# Refining a minibinder against ACR

The starting design is a 94-residue helical minibinder that rests its third and fourth helices mainly against loops of its target, ACR.

Target sequence: MRTWRDGDGTLTVDTKSEAEPGARAREVPLRIAASYRARTKGLLGRDGIEGAMMLTPCGSVHTFRMRFPIDVAYLDRKFRVLAVTTMKPGRLGLPRLRARHVVEAEAGAMERWGVRPGVRLELKAASATAP

Starting binder sequence: DEEELFKAYLKNLSYKEAKKFVKEVLKSPGSDMKDILKNVVKEGNLNVKGHVLLAQFTFKELAKAGKEKLMEKFQEAFDEVKFKLEDEEEEEEE

Modelled complex:
Amino acid sequence: MRTWRDGDGTLTVDTKSEAEPGARAREVPLRIAASYRARTKGLLGRDGIEGAMMLTPCGSVHTFRMRFPIDVAYLDRKFRVLAVTTMKPGRLGLPRLRARHVVEAEAGAMERWGVRPGVRLELKAASATAP
Amino acid sequence: DEEELFKAYLKNLSYKEAKKFVKEVLKSPGSDMKDILKNVVKEGNLNVKGHVLLAQFTFKELAKAGKEKLMEKFQEAFDEVKFKLEDEEEEEEE
């Protein structure tokens, strides 16, 4: 079993079902929030985000005290997208069946990246090494 | 809508019992939230769907009460219990 740690990484969007192979810039800078403290803080205190943040493990989201709207992708254990929602600050997101990871990004970003239900994401930690 | 879905998914927990559960959560100092959730799952014989539905109901009530710190504690305990239930269900299906 893999255990995630706080740090940086890369999000790659798997769009094999797209009719346009070789689509541009499917790699996105990723920040990983795995510890209790990092997951609880999330994007609080920020005015925006470049790239994406993964909260793991995570199955539910709220945006209380956030300063900007975000896109939220709920992922199952295999990093398949279950749902994508856009949340304004001060909102409560629905807990999702099978959601195990959450990826947050700038509002509108998930559509631009082709992140939609059924798509599989590759999430790689920059500092992850085999023990 | 959510009440109708609630009734459809919970086998052993009435709407009245769910409201009583919310009162217990609202009185919690937060540190015992995991135990509170484990107890309701056991007493209600909740599967993952029932656990998620009860949590959706509870989140809504906590938000109405403005209990953001308590909601954070509940969310953590909820996820932990859910992940354990999911793991158990997936092992049985394989």
């Amino acid at each position: 079993m893999r255990t995630w740690r706080d740090g940086d990484g890369t999000l790659t969007v798997d769009t094999k079902s797209e009719a346009e192979p070789g689509a541009r810039a499917r790699e996105v800078p990723l920040r990983i929030a795995a510890s209790y403290r990092a997951r609880t803080k999330g994007l609080l205190g920020r005015d925006g985000i470049e790239g994406a943040m993964m909260l793991t493990p995570c199955g539910s989201v709220h945006t209380f005290r956030m300063r900007f709207p975000i896109d939220v992708a709920y992922l199952d254990r295999k990093f398949r997208v279950l749902a994508v929602t856009t949340m304004k600050p001060g909102r409560l997101g629905l807990p999702r069946l099978r959601a195990r990871h959450v990826v947050e990004a700038e509002a509108g970003a998930m559509e631009r990246w082709g992140v939609r239900p059924g798509v599989r994401l590759e999430l790689k930690a920059a500092s992850a090494t085999a023990p | 809508d959510e009440e109708e879905l609630f009734k459809a998914y919970l086998k052993n927990l009435s709407y009245k019992e769910a409201k009583k559960f919310v009162k217990e959560v609202l009185k919690s100092p937060g540190s015992d939230m995991k135990d509170i959730l484990k107890n309701v799952v056991k007493e209600g014989n909740l599967n993952v769907k029932g656990h998620v539905l009860l949590a959706q109901f509870t989140f809504k009530e906590l938000a109405k009460a403005g209990k953001e710190k308590l909601m954070e504690k509940f969310q953590e305990a909820f996820d932990e219990v859910k992940f354990k239930l999911e793991d158990e269900e997936e092992e049985e299906e394989e």

Helix 3 covers the target's nonpolar Leu92, Leu94, Pro95 and Leu97. Helix 4 follows the target loop from Pro57 to Arg65, and its acidic end meets target Arg77 and Arg100. All structures and binding outcomes here are computed, not measured. Every mutation is in the binder.

## 1. Positions 72 and 78

Glu72 forms a salt bridge with target Arg65, and Phe78 lies against target Ser60 and Pro95. What happens with Glu72 to Lys and Phe78 to Trp?

The mutant ranks worse than the start, which is kept. It cannot be placed reliably on the target, so charge repulsion and crowding are only possible explanations.

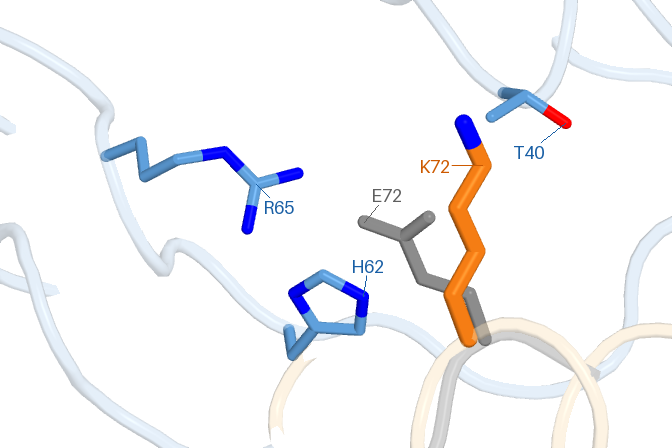
Glu72 to Lys, overlaid on the starting pose, with the old side chain gray, the new one orange, and target Thr40, His62 and Arg65 blue. The close-ups each come from a single predicted structure, whose polar contacts are dashed; a bond that most other predictions lack is treated as absent in the text.

## 2. Positions 56, 72 and 75

Gln56 touches target Leu94 and Pro95, Glu72 pairs with target Arg65, and Gln75 hydrogen-bonds to target Ser60. How do Gln56 to Arg, Glu72 to Ile and Gln75 to Met fare?

Predicted binding is stronger, making this the best design so far. Arg56 keeps the old contacts, Ile72 meets target His62 and Phe64, and Met75 nestles among target Ser60, Val61, His62 and Leu92. This patch seems to suit nonpolar side chains, though no mutation can take sole credit.

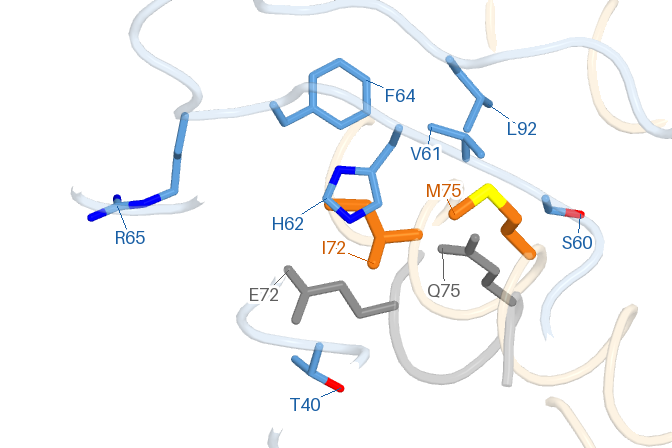
Gln75 to Met and Glu72 to Ile near target Ser60, His62, Phe64 and Leu92.

## 3. Positions 51, 59 and 71

His51 has no steady target contact, Phe59 touches target Leu92 and Pro95, and Met71 touches that same leucine. What about His51 to Leu, Phe59 to Met and Met71 to Leu?

The calculation favors this mutant, and its mutations carry forward. Met59 additionally reaches target Leu94, and Leu71 target Phe64, suggesting a closer nonpolar fit.

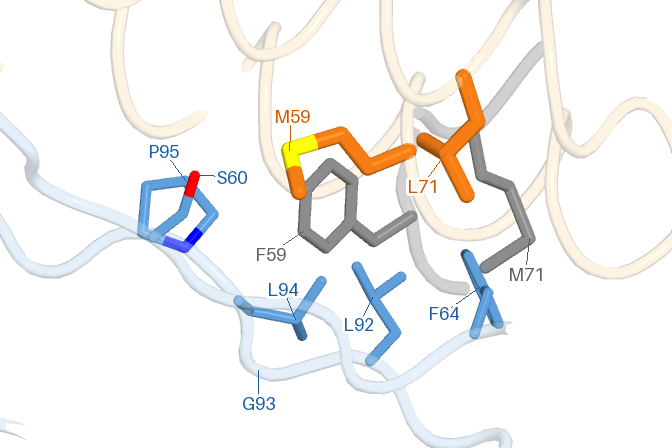
Phe59 to Met and Met71 to Leu near target Phe64, Leu92, Leu94 and Pro95.

## 4. Positions 72 and 79

Ile72 covers target His62 and Phe64, while Asp79 touches target Cys58 and hydrogen-bonds to the backbone of target Gly59. What follows from Ile72 to Ser and Asp79 to Tyr?

The result is a predicted loss. Ser72 hydrogen-bonds to target His62, and Tyr79 to target Gly59 and Ser60, but these bonds may not repay the lost isoleucine packing.

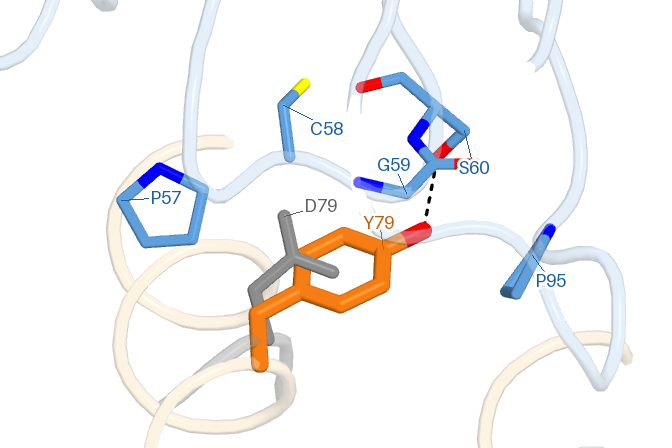
Asp79 to Tyr beside target Cys58, Gly59, Ser60 and Pro95.

## 5. Positions 60 and 83

Lys60 rests on target Leu94, and Phe83 on target Pro57, Cys58 and Arg100. How do Lys60 to Glu and Phe83 to Leu compare?

They rank worse than the best design so far. Glu60 keeps the old contact, but Leu83 misses target Cys58, perhaps filling the site less well than a ring.

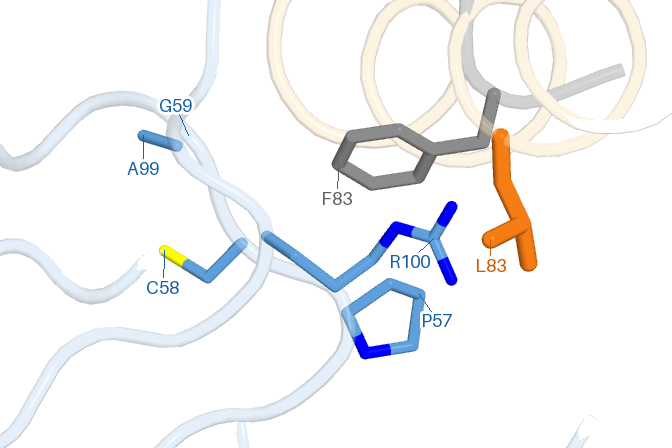
Phe83 to Leu beside target Pro57, Cys58 and Arg100.

## 6. Positions 52, 56 and 68

Val52 touches target Leu97, Arg56 hydrogen-bonds to the backbone of target Pro95, and Glu68 pairs with target Arg65. What do Val52 to Ala, Arg56 to Gln and Glu68 to Arg do?

Predicted binding weakens. Ala52 only grazes the target, and the hydrogen bond and salt bridge disappear. Any of these losses could matter.

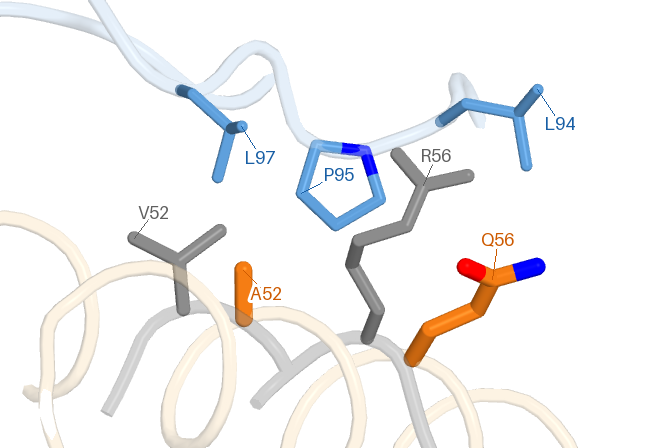
Arg56 to Gln and Val52 to Ala near target Leu94, Pro95 and Leu97.

## 7. Positions 48 and 78

Val48 brushes target Leu97, and Phe78 sits against target Pro95. Where do Val48 to Ala and Phe78 to His lead?

This mutant ranks better and becomes the best design so far. The new residues keep the same contacts, leaving the gain largely unexplained, although binder Asp79 and Phe83 now press against target Gly59.

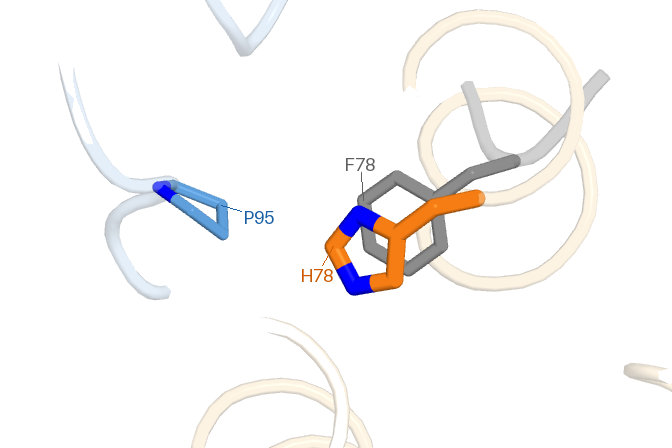
Phe78 to His beside target Pro95.

## 8. Positions 52, 59 and 72

Val52 meets target Leu97, Met59 spans target Leu92, Leu94 and Pro95, and Ile72 covers target His62 and Phe64. What comes of Val52 to Trp, Met59 to Ser and Ile72 to Ser?

By the model, the mutant is far less likely to bind. Trp52 adds packing and a backbone hydrogen bond at target Pro95, but the small serines give up nonpolar contact, which probably matters more.

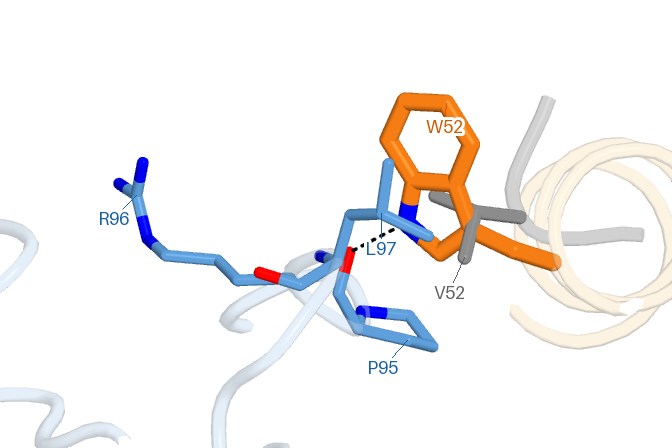
Val52 to Trp beside target Pro95, Arg96 and Leu97.

## 9. Positions 26, 63 and 86

Leu26 lacks steady target contact, Ala63 grazes target Leu92, and Glu86 pairs with target Arg100. What changes with Leu26 to Ile, Ala63 to Leu and Glu86 to Gln?

The ranking is about the same, so none is kept. Leu63 settles against target Phe64 and Leu92, while Gln86 loses the salt bridge and hydrogen-bonds to the backbone of target Leu97. These effects may be small or may cancel.

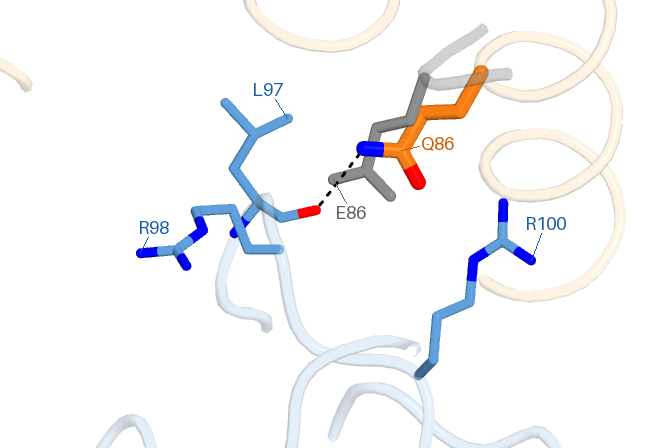
Glu86 to Gln near target Leu97, Arg98 and Arg100.

## 10. Positions 33, 47 and 86

Unlike Glu86 with its salt bridge, Met33 and Asn47 have no lasting target partner. How about Met33 to Leu, Asn47 to Thr and Glu86 to Gln?

Predicted binding is essentially unchanged, and the mutant is set aside. Gln86 again bonds to target Leu97, suggesting that this salt bridge is replaceable.

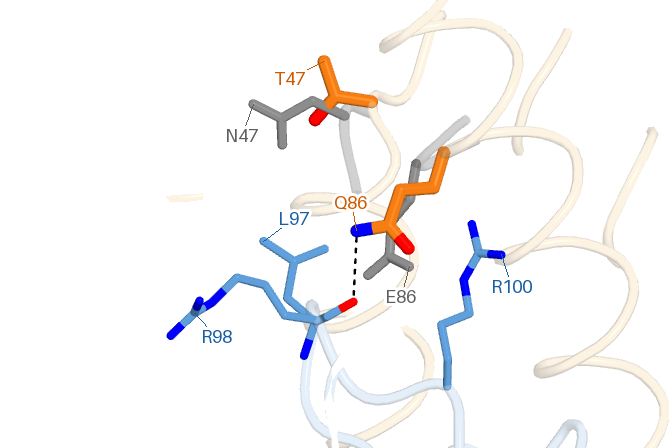
Glu86 to Gln and Asn47 to Thr, with target Leu97, Arg98 and Arg100.

## 11. Positions 48, 79 and 83

Ala48 skims target Leu97, while Asp79 and Phe83 share target Gly59. What is the effect of Ala48 to Gly, Asp79 to Ser and Phe83 to Tyr?

The predicted loss is large. Tyr83 hydrogen-bonds to the target backbone, but Ser79 loses target Gly59 and Gly48 has no steady contact. Losing aspartate's hold may contribute, as may the cost of burying tyrosine's hydroxyl.

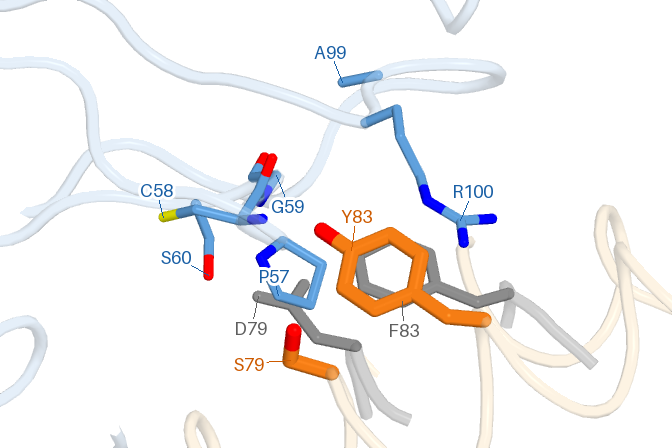
Phe83 to Tyr and Asp79 to Ser near target Pro57, Cys58 and Gly59.

## 12. Positions 68, 83 and 86

Glu68 and Glu86 pair with target Arg65 and Arg100 respectively, and Phe83 covers target Pro57 through Gly59. How do Glu68 to Leu, Phe83 to Ile and Glu86 to Arg rank?

The calculation disfavors them. The salt bridges vanish and Ile83 misses target Gly59. Arg86 touches target Leu97 but may be repelled by nearby target arginines.

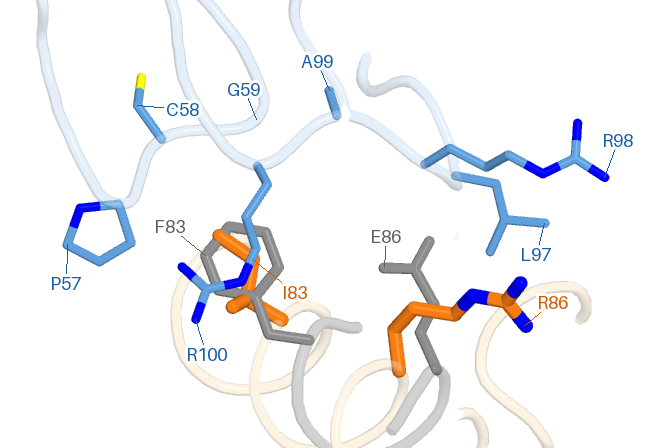
Phe83 to Ile and Glu86 to Arg near target Pro57, Leu97, Arg98 and Arg100.

## 13. Positions 55, 60 and 63

Ala55 brushes target Pro95, Lys60 leans on target Leu94, and Ala63 scarcely reaches target Leu92. What results from Ala55 to Gly, Lys60 to Arg and Ala63 to Leu?

A predicted gain makes this the best design so far. Gly55 and Arg60 keep the old contacts, while Leu63 bridges target Phe64 and Leu92. That packing plausibly helps, but it brings no net gain in mutant 9, so the accompanying mutations seem to matter.

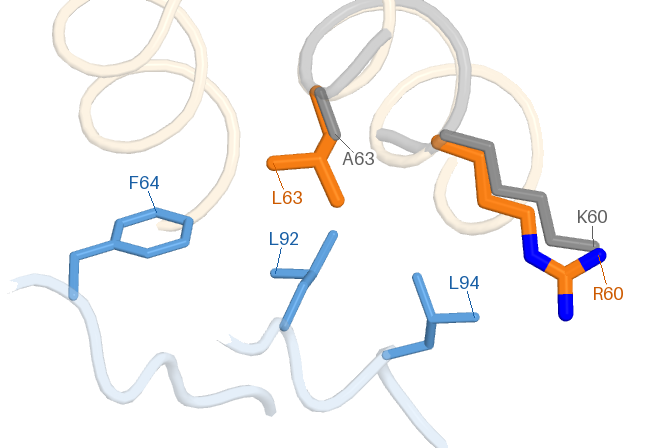
Lys60 to Arg and Ala63 to Leu near target Phe64, Leu92 and Leu94.

## 14. Positions 71, 83 and 87

Leu71 touches target Phe64 and Leu92, Phe83 covers target Pro57 through Gly59, and Asp87 pairs with target Arg77 and Arg100. What about Leu71 to Met, Phe83 to Tyr and Asp87 to Ser?

Predicted binding is far weaker. Met71 keeps the same partners, so likelier causes are Ser87 losing the salt bridges and Tyr83 leaving target Cys58 and Gly59.

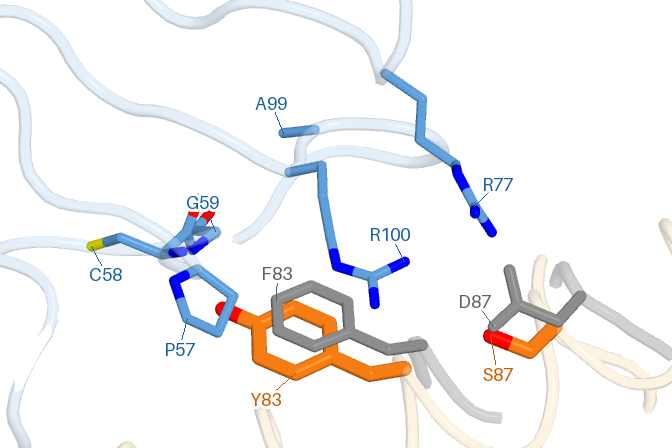
Phe83 to Tyr and Asp87 to Ser near target Cys58, Gly59, Arg77 and Arg100.

## 15. Positions 48 and 86

Ala48 lightly contacts target Leu97, and Glu86 pairs with target Arg100. How do Ala48 to Gln and Glu86 to Arg fare?

The mutant ranks worse. Gln48 gains a backbone hydrogen bond to target Arg98, but Arg86 finds no steady partner and binder Asp87 loses target Arg77. Charge repulsion is again plausible.

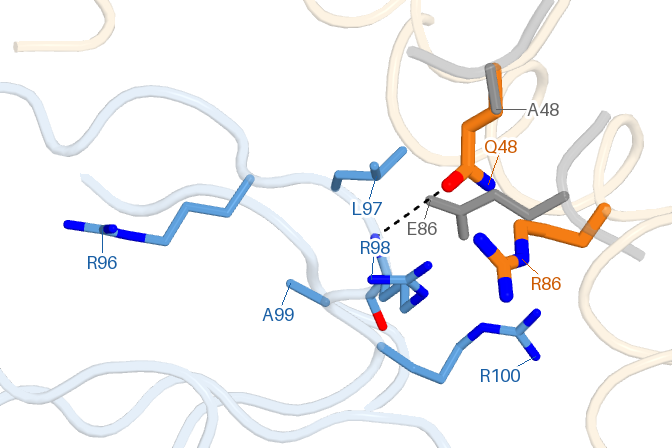
Glu86 to Arg and Ala48 to Gln near target Leu97, Arg98 and Arg100.

## 16. Positions 63, 78 and 83

Leu63 spans target Phe64 and Leu92, His78 meets target Pro95, and Phe83 covers target Pro57 through Gly59. What do Leu63 to Tyr, His78 to Lys and Phe83 to Met bring?

The calculation strongly disfavors this mutant. Tyr63 loses target Leu92, Met83 loses target Gly59, and Lys78 trades its packing for a hydrogen bond to target Ser60. Poorer packing overall is the likely reason.

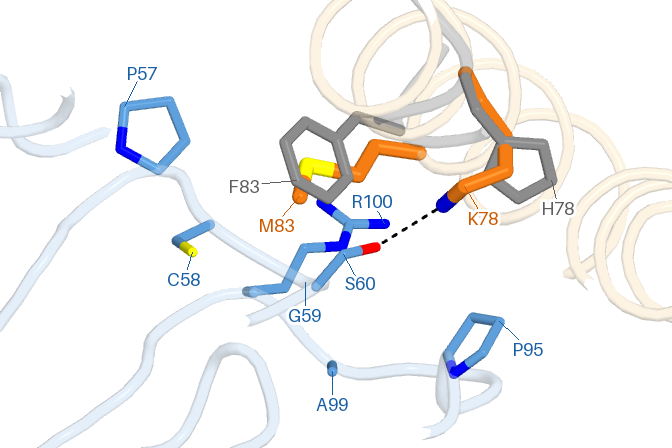
Phe83 to Met and His78 to Lys near target Gly59, Ser60, Pro95 and Arg100.

## What the predictions favor

Mutant 13, which includes the mutations of mutants 2, 3 and 7, is the best overall. It ranks far better than the start and has a confidently predicted interface.

Final binder sequence: DEEELFKAYLKNLSYKEAKKFVKEVLKSPGSDMKDILKNVVKEGNLNAKGLVLLGRFTMRELLKAGKEKLLIKFMEAHDEVKFKLEDEEEEEEE

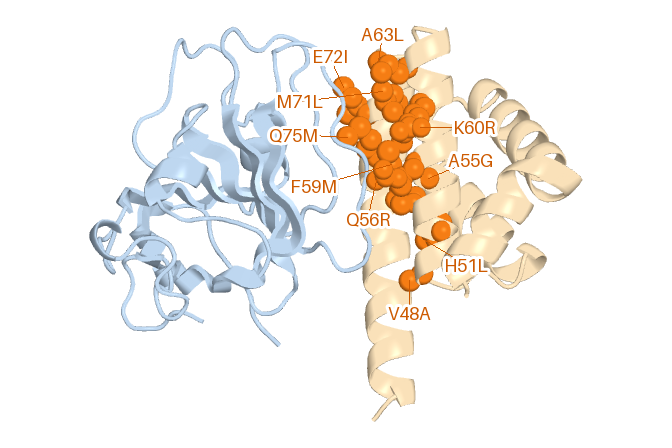
The final complex, with the target pale blue, the binder pale orange and side chains that differ from the start as orange spheres.

The predictions favor medium-sized nonpolar side chains over the target's His62, Phe64, Leu92 and Pro95, supplied here by binder Met59, Leu63, Leu71, Ile72 and Met75. Around that core, they favor retaining the hydrogen bonds from binder Arg56 and Asp79 to the target backbone, and keeping binder Glu68 and Asp87 opposite target arginines. Phenylalanine appears best at binder position 83, since every mutant replacing it ranks worse, though always alongside other mutations.

In the combinations tried, the predictions tolerate glutamine at binder position 86. They disfavor positive charge at 68, 72 or 86, and serine in place of the packing residues at 59 and 72 or the acids at 79 and 87.